Our starting design was an 83-residue helical minibinder, modelled against a MarR family transcriptional regulator from Alphaproteobacteria. No experiment stands behind the structures or binding outcomes that follow; all are predictions.

The target sequence: MHMLGRLRAKHFYTPVMADRAMDVMLSLFVGELQSSPVSDTALAVGNMLSPEEATAVIDRLVQAGLVAVSGEEPERRTVGLTPLGSARMRSYVSDYPDV

The starting binder: DDDDDEEEIIEAVEELIEEYEEEGGISPESLEIILKLVVAAIALIRRAKRAAKNGPKISESEYRRLFRILKDRLLEAVRKILA

A model of the two together, with the target as the first chain:
């Protein structure tokens, strides 16, 4: 691992996890707008994530208080936004630049 | 209406692909991944648009912002695949 590669990997790891988390949040937000439950599997497939990657992203979002899950089997859990997660997504959408 | 938003997505991706073909071409594996991303993005945009039309959960203005978010993220992902 070269020094530039390690520095870039450090920043990319953090921003990459944030990017994957944002894509998952966007999927959940659309699901909330349609009153449509979203499963672990649907999130993984729709966002081109492995089962392990999807679980890691979802678990981090749960730890952050933005997402809640129900069900006990991995890959068969129903995932939804918490009130905090929903409010943050609506704010993000409302604040997105027009120009 | 529905066709305009989907056409905008497809045209933006096609322009990006065309730019990179001029510089060196695109592998079939990359093209397959890009097509899957486009299909997934269009499906999500259709769902968002229906939600905007069918209820008060999101305004037309908020839908336009969500559309731009989804488009921008798709194009960024496509650029990473092409790079």
């Amino acid at each position: 691992m070269h020094m530039l590669g390690r520095l870039r990997a450090k920043h990319f790891y953090t921003p990459v996890m944030a990017d994957r988390a944002m894509d998952v949040m966007l999927s959940l937000f659309v699901g909330e707008l349609q009153s449509s439950p979203v499963s672990d599997t649907a999130l993984a497939v729709g966002n081109m994530l492995s089962p392990e990657e999807a679980t890691a992203v979802i678990d981090r979002l749960v730890q952050a208080g933005l997402v809640a899950v129900s069900g006990e089997e991995p890959e068969r859990r129903t995932v939804g936004l918490t009130p905090l997660g929903s409010a943050r997504m609506r704010s993000y959408v409302s604040d997105y630049p027009d120009v | 209406d529905d066709d305009d938003d989907e056409e905008e997505i497809i045209e933006a991706v096609e322009e990006l692909i065309e730019e990179y073909e001029e510089e060196g071409g695109i592998s079939p594996e990359s093209l397959e991944i890009i097509l899957k991303l486009v299909v997934a993005a269009i499906a999500l945009i259709r769902r968002a648009k229906r939600a905007a039309k069918n209820g008060p959960k999101i305004s037309e203005s908020e839908y336009r912002r969500l559309f731009r978010i989804l488009k921008d993220r798709l194009l960024e992902a496509v650029r990473k695949i092409l790079a």

The binder met the target with its second and third helices and the loop between them. On helix 2, Lys36 and Leu37 rested against target Met48, while Leu44, Arg47 and Ala48 gathered around target Val30. The loop covered target Leu33. On helix 3, Leu66, Ile69 and Leu70 lay across a hydrophobic patch including target Leu26, Phe29 and Val93, flanked by salt bridges.

## Candidate 1: Arg73Met

Arg73, on binder helix 3, formed salt bridges with target Asp19 and Asp23 and leaned on target Met22. With Arg73Met, the predicted grip loosened drastically. No reliable pose emerged, but methionine is uncharged, so the acidic pair probably needed a positive partner.

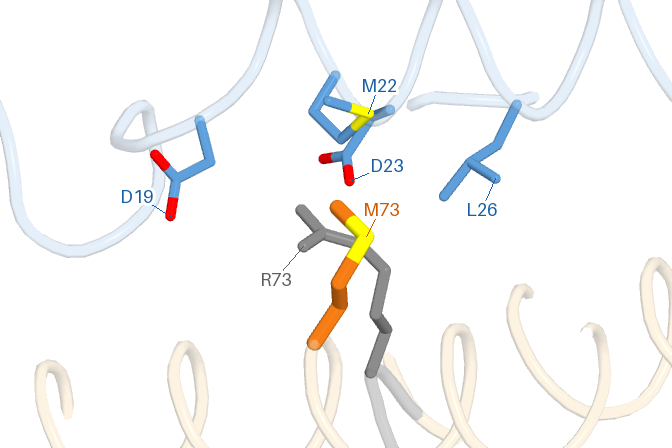
Arg73Met, with the old side chain in gray, the new in orange, and target Asp19, Met22, Asp23 and Leu26 in blue. Each close-up shows one of several predicted models, with close polar atoms joined by dashes; the description keeps to bonds found in a majority of the models.

## Candidate 2: Arg68Gly

On the same helix, Arg68 touched target Tyr96 and hydrogen-bonded to the backbone of target Pro97. Our calculations indicated that Arg68Gly was roughly neutral toward complex formation, so the starting design remained the parent. Glycine only grazed target Tyr96 and Val99, suggesting that the arginine's contacts were dispensable.

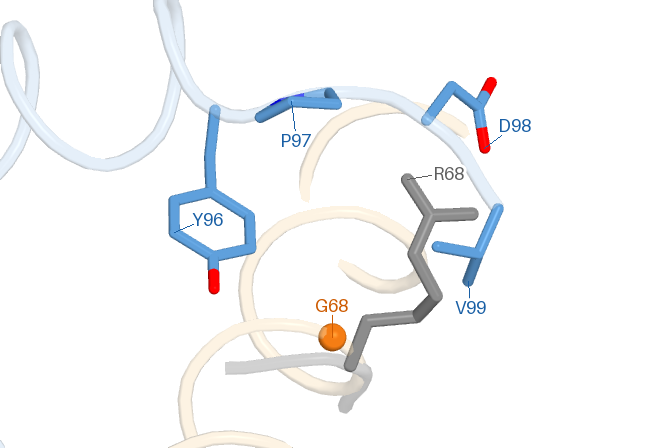
Arg68Gly beside target Tyr96, Pro97, Asp98 and Val99.

## Candidate 3: Ala40Leu/Ile58Leu/Leu66Glu

Ala40 on helix 2 brushed target Gly46, Ile58 in the loop touched target Leu33, and Leu66 sat against target Phe29 and Val93. Together the changes were a large predicted loss for binding, leaving no trustworthy pose. Burying glutamate's charge in a hydrophobic patch was a plausible cause, though no change was tested alone.

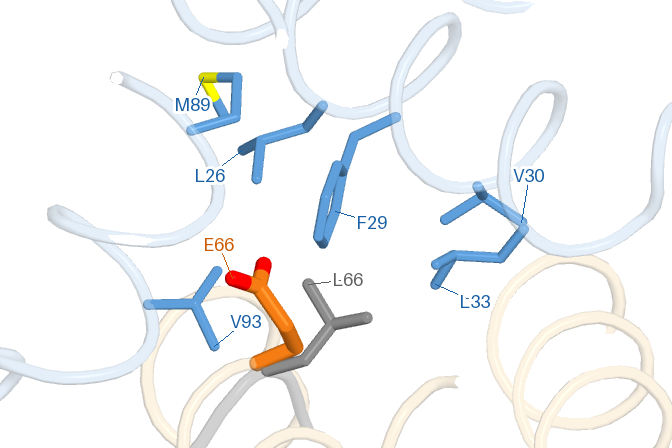
Leu66Glu, overlaid on the parent's pose, among target Leu26, Phe29, Val30 and Val93.

## Candidate 4: Arg47Gln

Arg47 lay against target Val30 and Gln34, hydrogen-bonding to the latter through both side chain and backbone. The prediction classed Arg47Gln as affinity-enhancing, and this candidate became the parent. Glutamine kept the packing and the backbone bond but added nothing, so the contacts did not explain the gain.

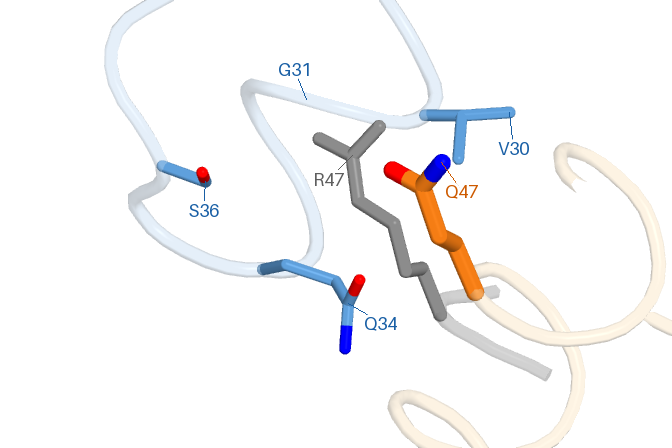
Arg47Gln near target Val30 and Gln34.

## Candidate 5: Ile69Ala

Ile69 on helix 3 nestled among target Leu26, Tyr92, Val93 and Tyr96. As a result of Ile69Ala, computed affinity decreased, and the parent stayed. Alanine reached only target Tyr96, probably leaving hydrophobic space unfilled at a cost to this parent.

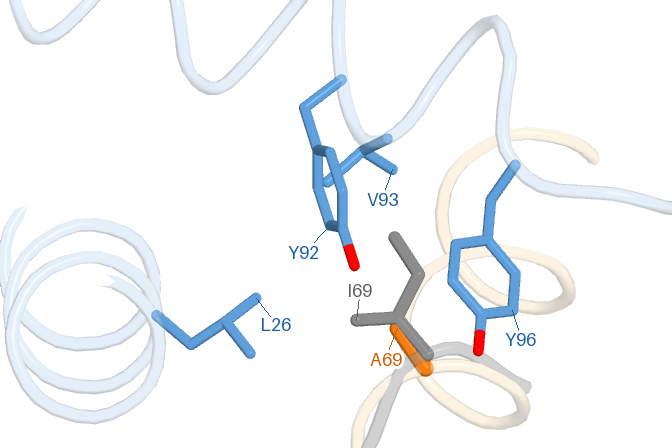
Ile69Ala among target Leu26, Tyr92, Val93 and Tyr96.

## Candidate 6: Leu44Phe/Lys57Val/Ile69Gln

Leu44 touched target Val30, and Ile69 occupied the hydrophobic patch. In the loop, Lys57 lay along target Leu33 and hydrogen-bonded to target Ser35 and Arg90. The computed binding outlook for these changes was strongly negative, and no dependable pose was found. Crowding by phenylalanine, lost loop bonding or a polar glutamine in the patch could each have contributed.

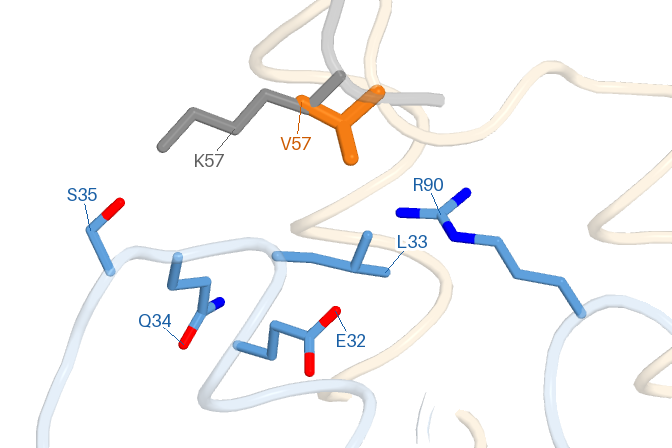
Lys57Val near target Leu33, Ser35 and Arg90.

## Candidate 7: Ala51Val

Ala51, late in helix 2, sat against target Leu33. The modelled grip of the Ala51Val variant loosened, and it was dropped. Valine added contact with target Gln34, but binder Gln47 lost its backbone bond there and binder Lys36 left target Met48. The branched side chain may have nudged the helix out of place.

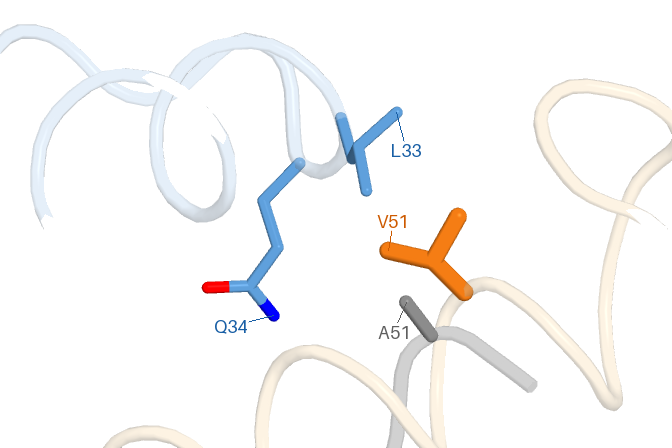
Ala51Val beside target Leu33 and Gln34.

## Candidate 8: Lys80Ile

Lys80 on helix 3 had paired with target Asp19 at the start, but had no persistent partner in this parent. Calculations indicated that Lys80Ile made little difference to complex formation, and it was not kept. Isoleucine found no partner either, consistent with a peripheral position.

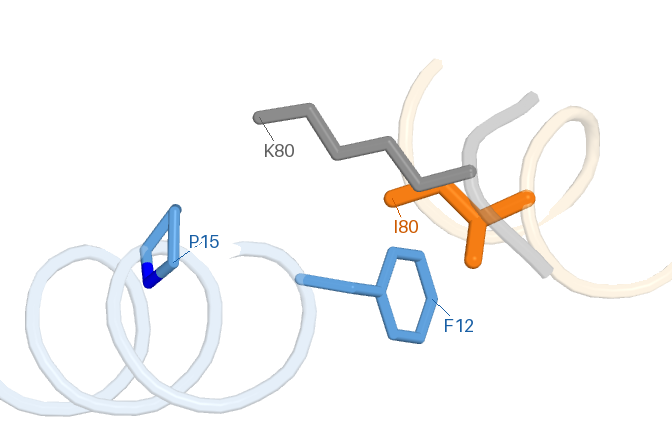
Lys80Ile with target Phe12 and Pro15.

## Candidate 9: Asp4Glu/Ala40His/Arg65Lys

Asp4 on helix 1 made no lasting target contact, and Ala40 scarcely reached target Gly46. Arg65 on helix 3 touched target Val93, Ser94 and Asp98 and bonded to the target backbone at Ser94 and Tyr96. The combination was a predicted gain for binding and became the parent.

His40 now hydrogen-bonded to target Ser27 and the backbone of target Gly46. Lys65 preserved the arginine's backbone bonds, while Glu4 stayed out of the interface. Histidine, whose ring can both donate and accept hydrogen bonds, offered a tempting explanation, but this candidate could not separate the changes.

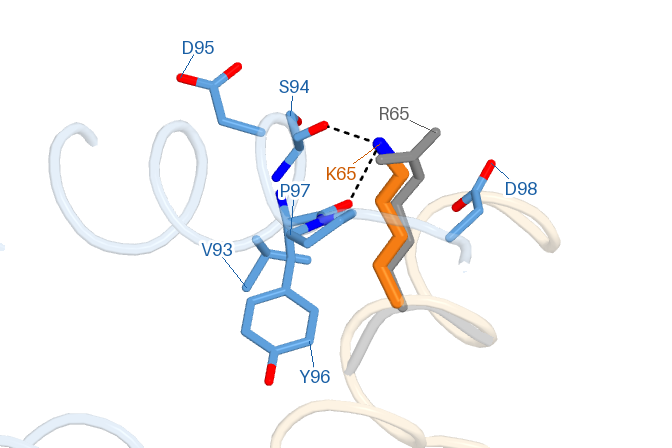
Arg65Lys beside target Val93, Ser94, Tyr96 and Asp98.

## Candidate 10: Ile33Lys/Val39Ala/Asn54Arg

Of these helix 2 residues, only Ile33 steadily touched the target, at Met48. The set was classed as affinity-neutral in the prediction and was not carried forward. Lys33 still rested on that methionine, presumably through its hydrocarbon stem, and Arg54 gained a hydrogen bond to target Gln34. Such bonds may earn little where water competes for them.

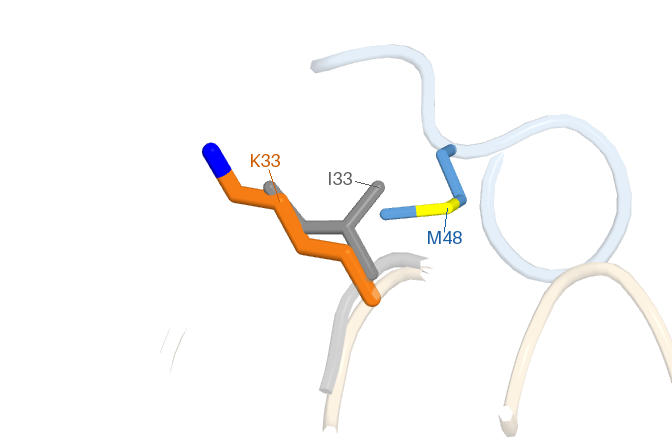
Ile33Lys next to target Met48.

## Candidate 11: Ile69Ala

Ile69Ala returned in the newer parent, where Ile69 still contacted target Leu26, Tyr92, Val93 and Tyr96. Predicted affinity held about level, and the parent kept its isoleucine. Alanine again reached only target Tyr96, but binder Arg73 now settled against target Leu26. That compensation, or support from the changes in candidate 9, might explain why a previously costly change was tolerated.

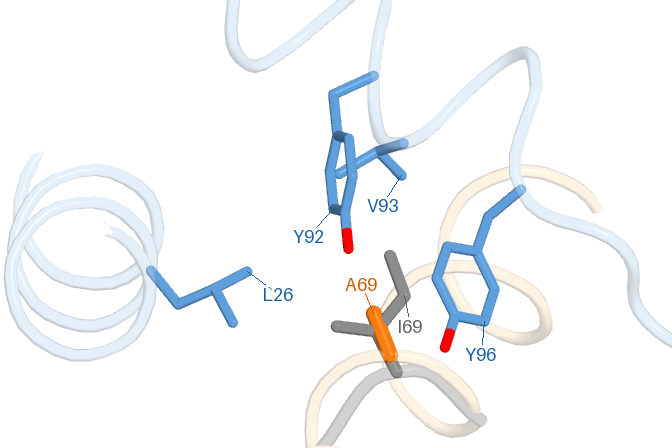
Ile69Ala facing target Leu26, Tyr92, Val93 and Tyr96.

## Candidate 12: Lys36Arg/Lys65Arg/Arg73Lys

Lys36 touched target Met48, Lys65 bonded to the target backbone at Ser94 and Tyr96, and Arg73 paired with target Asp19 and Asp23. The modelled binding outlook for these swaps was about neutral, leaving the parent in place. All those interactions survived, and Arg65 added a salt bridge to target Asp98. Set beside Arg73Met, this suggested that position 73 needed positive charge more than arginine itself.

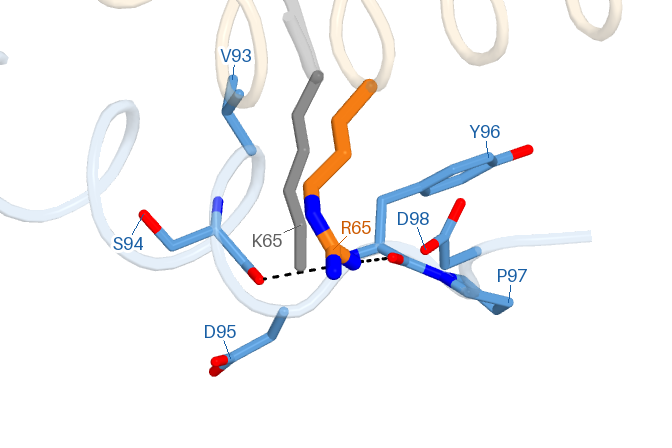
Lys65Arg near target Val93, Ser94, Tyr96 and Asp98.

## Candidate 13: Glu6Asp/Val39Ala/Ile69Ala

Glu6 on helix 1 and Val39 on helix 2 lacked regular target partners, while Ile69 filled the hydrophobic patch. The predicted grip of this variant neither tightened nor loosened appreciably, and the parent stood. Asp6 and Ala39 remained uninvolved. Ala69 kept only target Tyr96, and binder Arg73 again reached target Leu26, perhaps compensating as before.

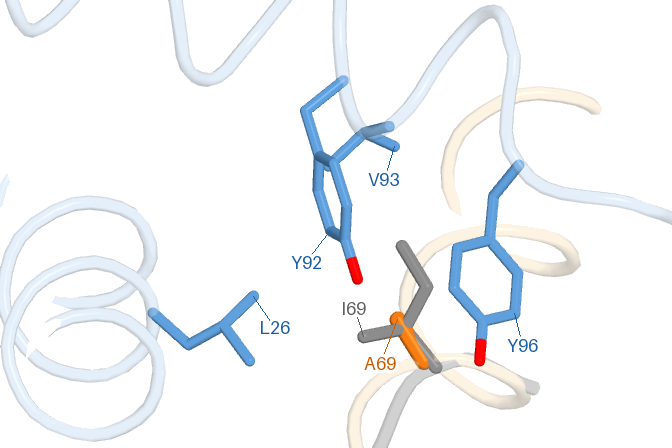
Ile69Ala with target Leu26, Tyr92, Val93 and Tyr96.

## Candidate 14: Ile34Val

Ile34 belonged to helix 2 but did not consistently touch the target. Our calculations found Ile34Val essentially neutral toward complex formation, and it was not adopted. Valine also stayed clear, so trimming a carbon probably left the binding face undisturbed.

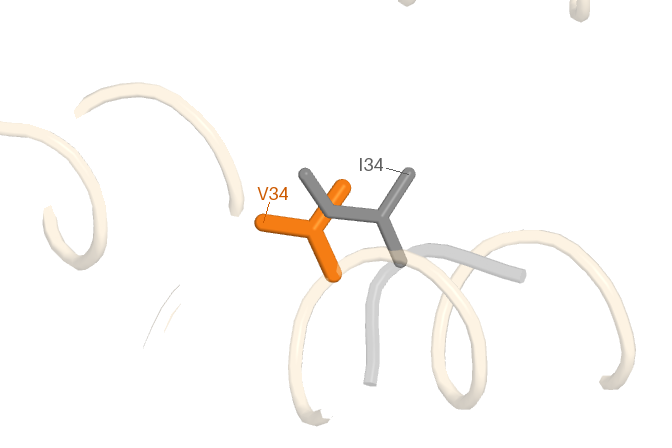
Ile34Val, with no target residue near enough to draw.

## Candidate 15: Lys36Tyr/Lys57Phe/Lys65Leu

Lys36 rested on target Met48. Lys57 hydrogen-bonded to target Leu33, Ser35 and Arg90, and Lys65 to target Ser94 and Tyr96. Replacing all three was a large loss for predicted binding.

Tyr36 gained a bond to the backbone of target Val45, but Phe57 gave up the bonds to target Leu33 and Ser35, and Leu65 merely touched target Val93. Binder Arg73 also lost its salt bridge to target Asp19. Removing side-chain hydrogen-bond donors at 57 and 65 was a likely cause, though the blame could not be divided.

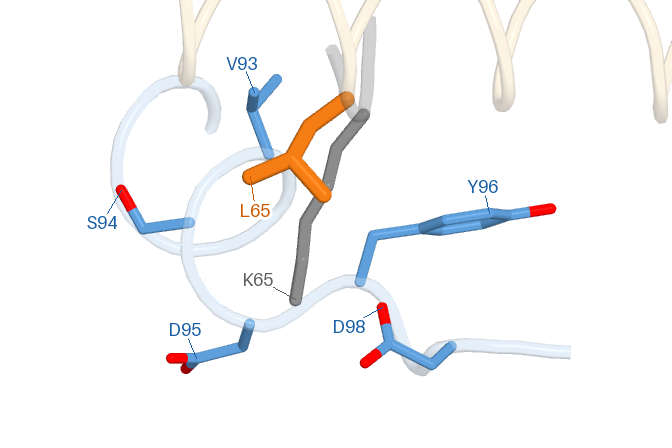
Lys65Leu beside target Val93, Ser94, Tyr96 and Asp98.

## Candidate 16: His40Val

His40 spanned target Ser27 and the backbone of target Gly46. The prediction classed His40Val as affinity-reducing, so histidine stayed. Valine still touched that glycine but could form neither hydrogen bond. This single change supported a role for histidine's polar ring, without proving that it supplied the whole gain in candidate 9.

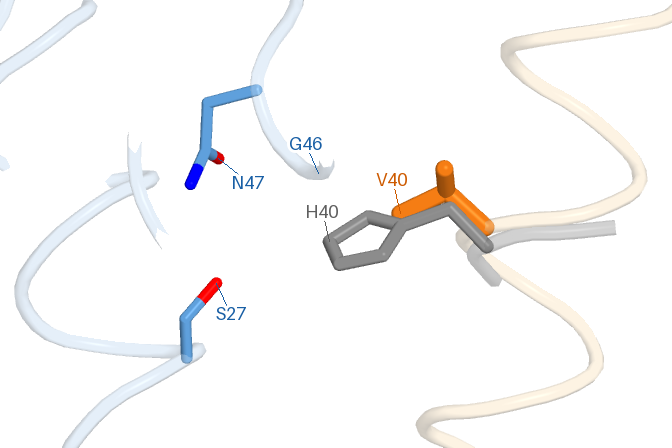
His40Val near target Ser27, Gly46 and Asn47.

## The resulting design and its lessons

The best design was candidate 9, which carried Asp4Glu/Ala40His/Arg47Gln/Arg65Lys relative to the start. It was predicted to bind better than the starting design, with a confidently modelled interface.

Its sequence: DDDEDEEEIIEAVEELIEEYEEEGGISPESLEIILKLVVHAIALIRQAKRAAKNGPKISESEYRKLFRILKDRLLEAVRKILA

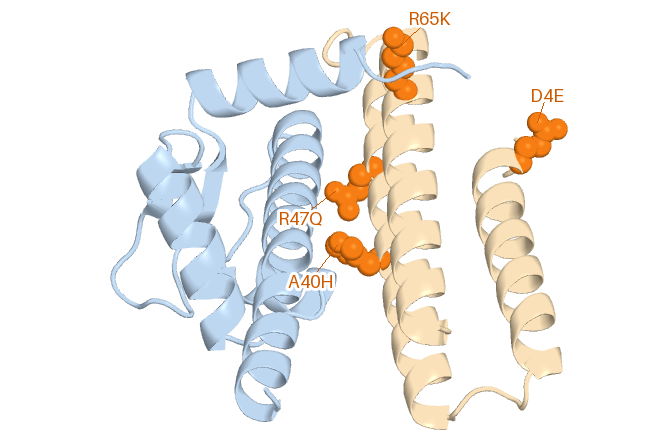
The final complex, with the target in pale blue, the binder in pale orange and the changed side chains as orange spheres.

So what did this target want? On binder helix 3, the predictions favored a positive side chain at 73, facing target Asp19 and Asp23, and lysine or arginine at 65, bonding to the target backbone. They favored hydrophobic cover for target Leu26, Phe29 and Val93, supplied by binder Leu66, Ile69 and the untested Leu70. Isoleucine was the safer choice at 69, since alanine was tolerated only in the later parent. On helix 2 they preferred histidine at 40, glutamine at 47 and a small residue at 51, and the best design kept the hydrogen-bonding Lys57 in its loop.

The predictions argued against removing the charge at 73 or placing valine at 40 or 51. Less certainly, because the changes came in groups, they disfavored charged or polar residues at 66 and 69 and hydrophobic ones at 57 and 65.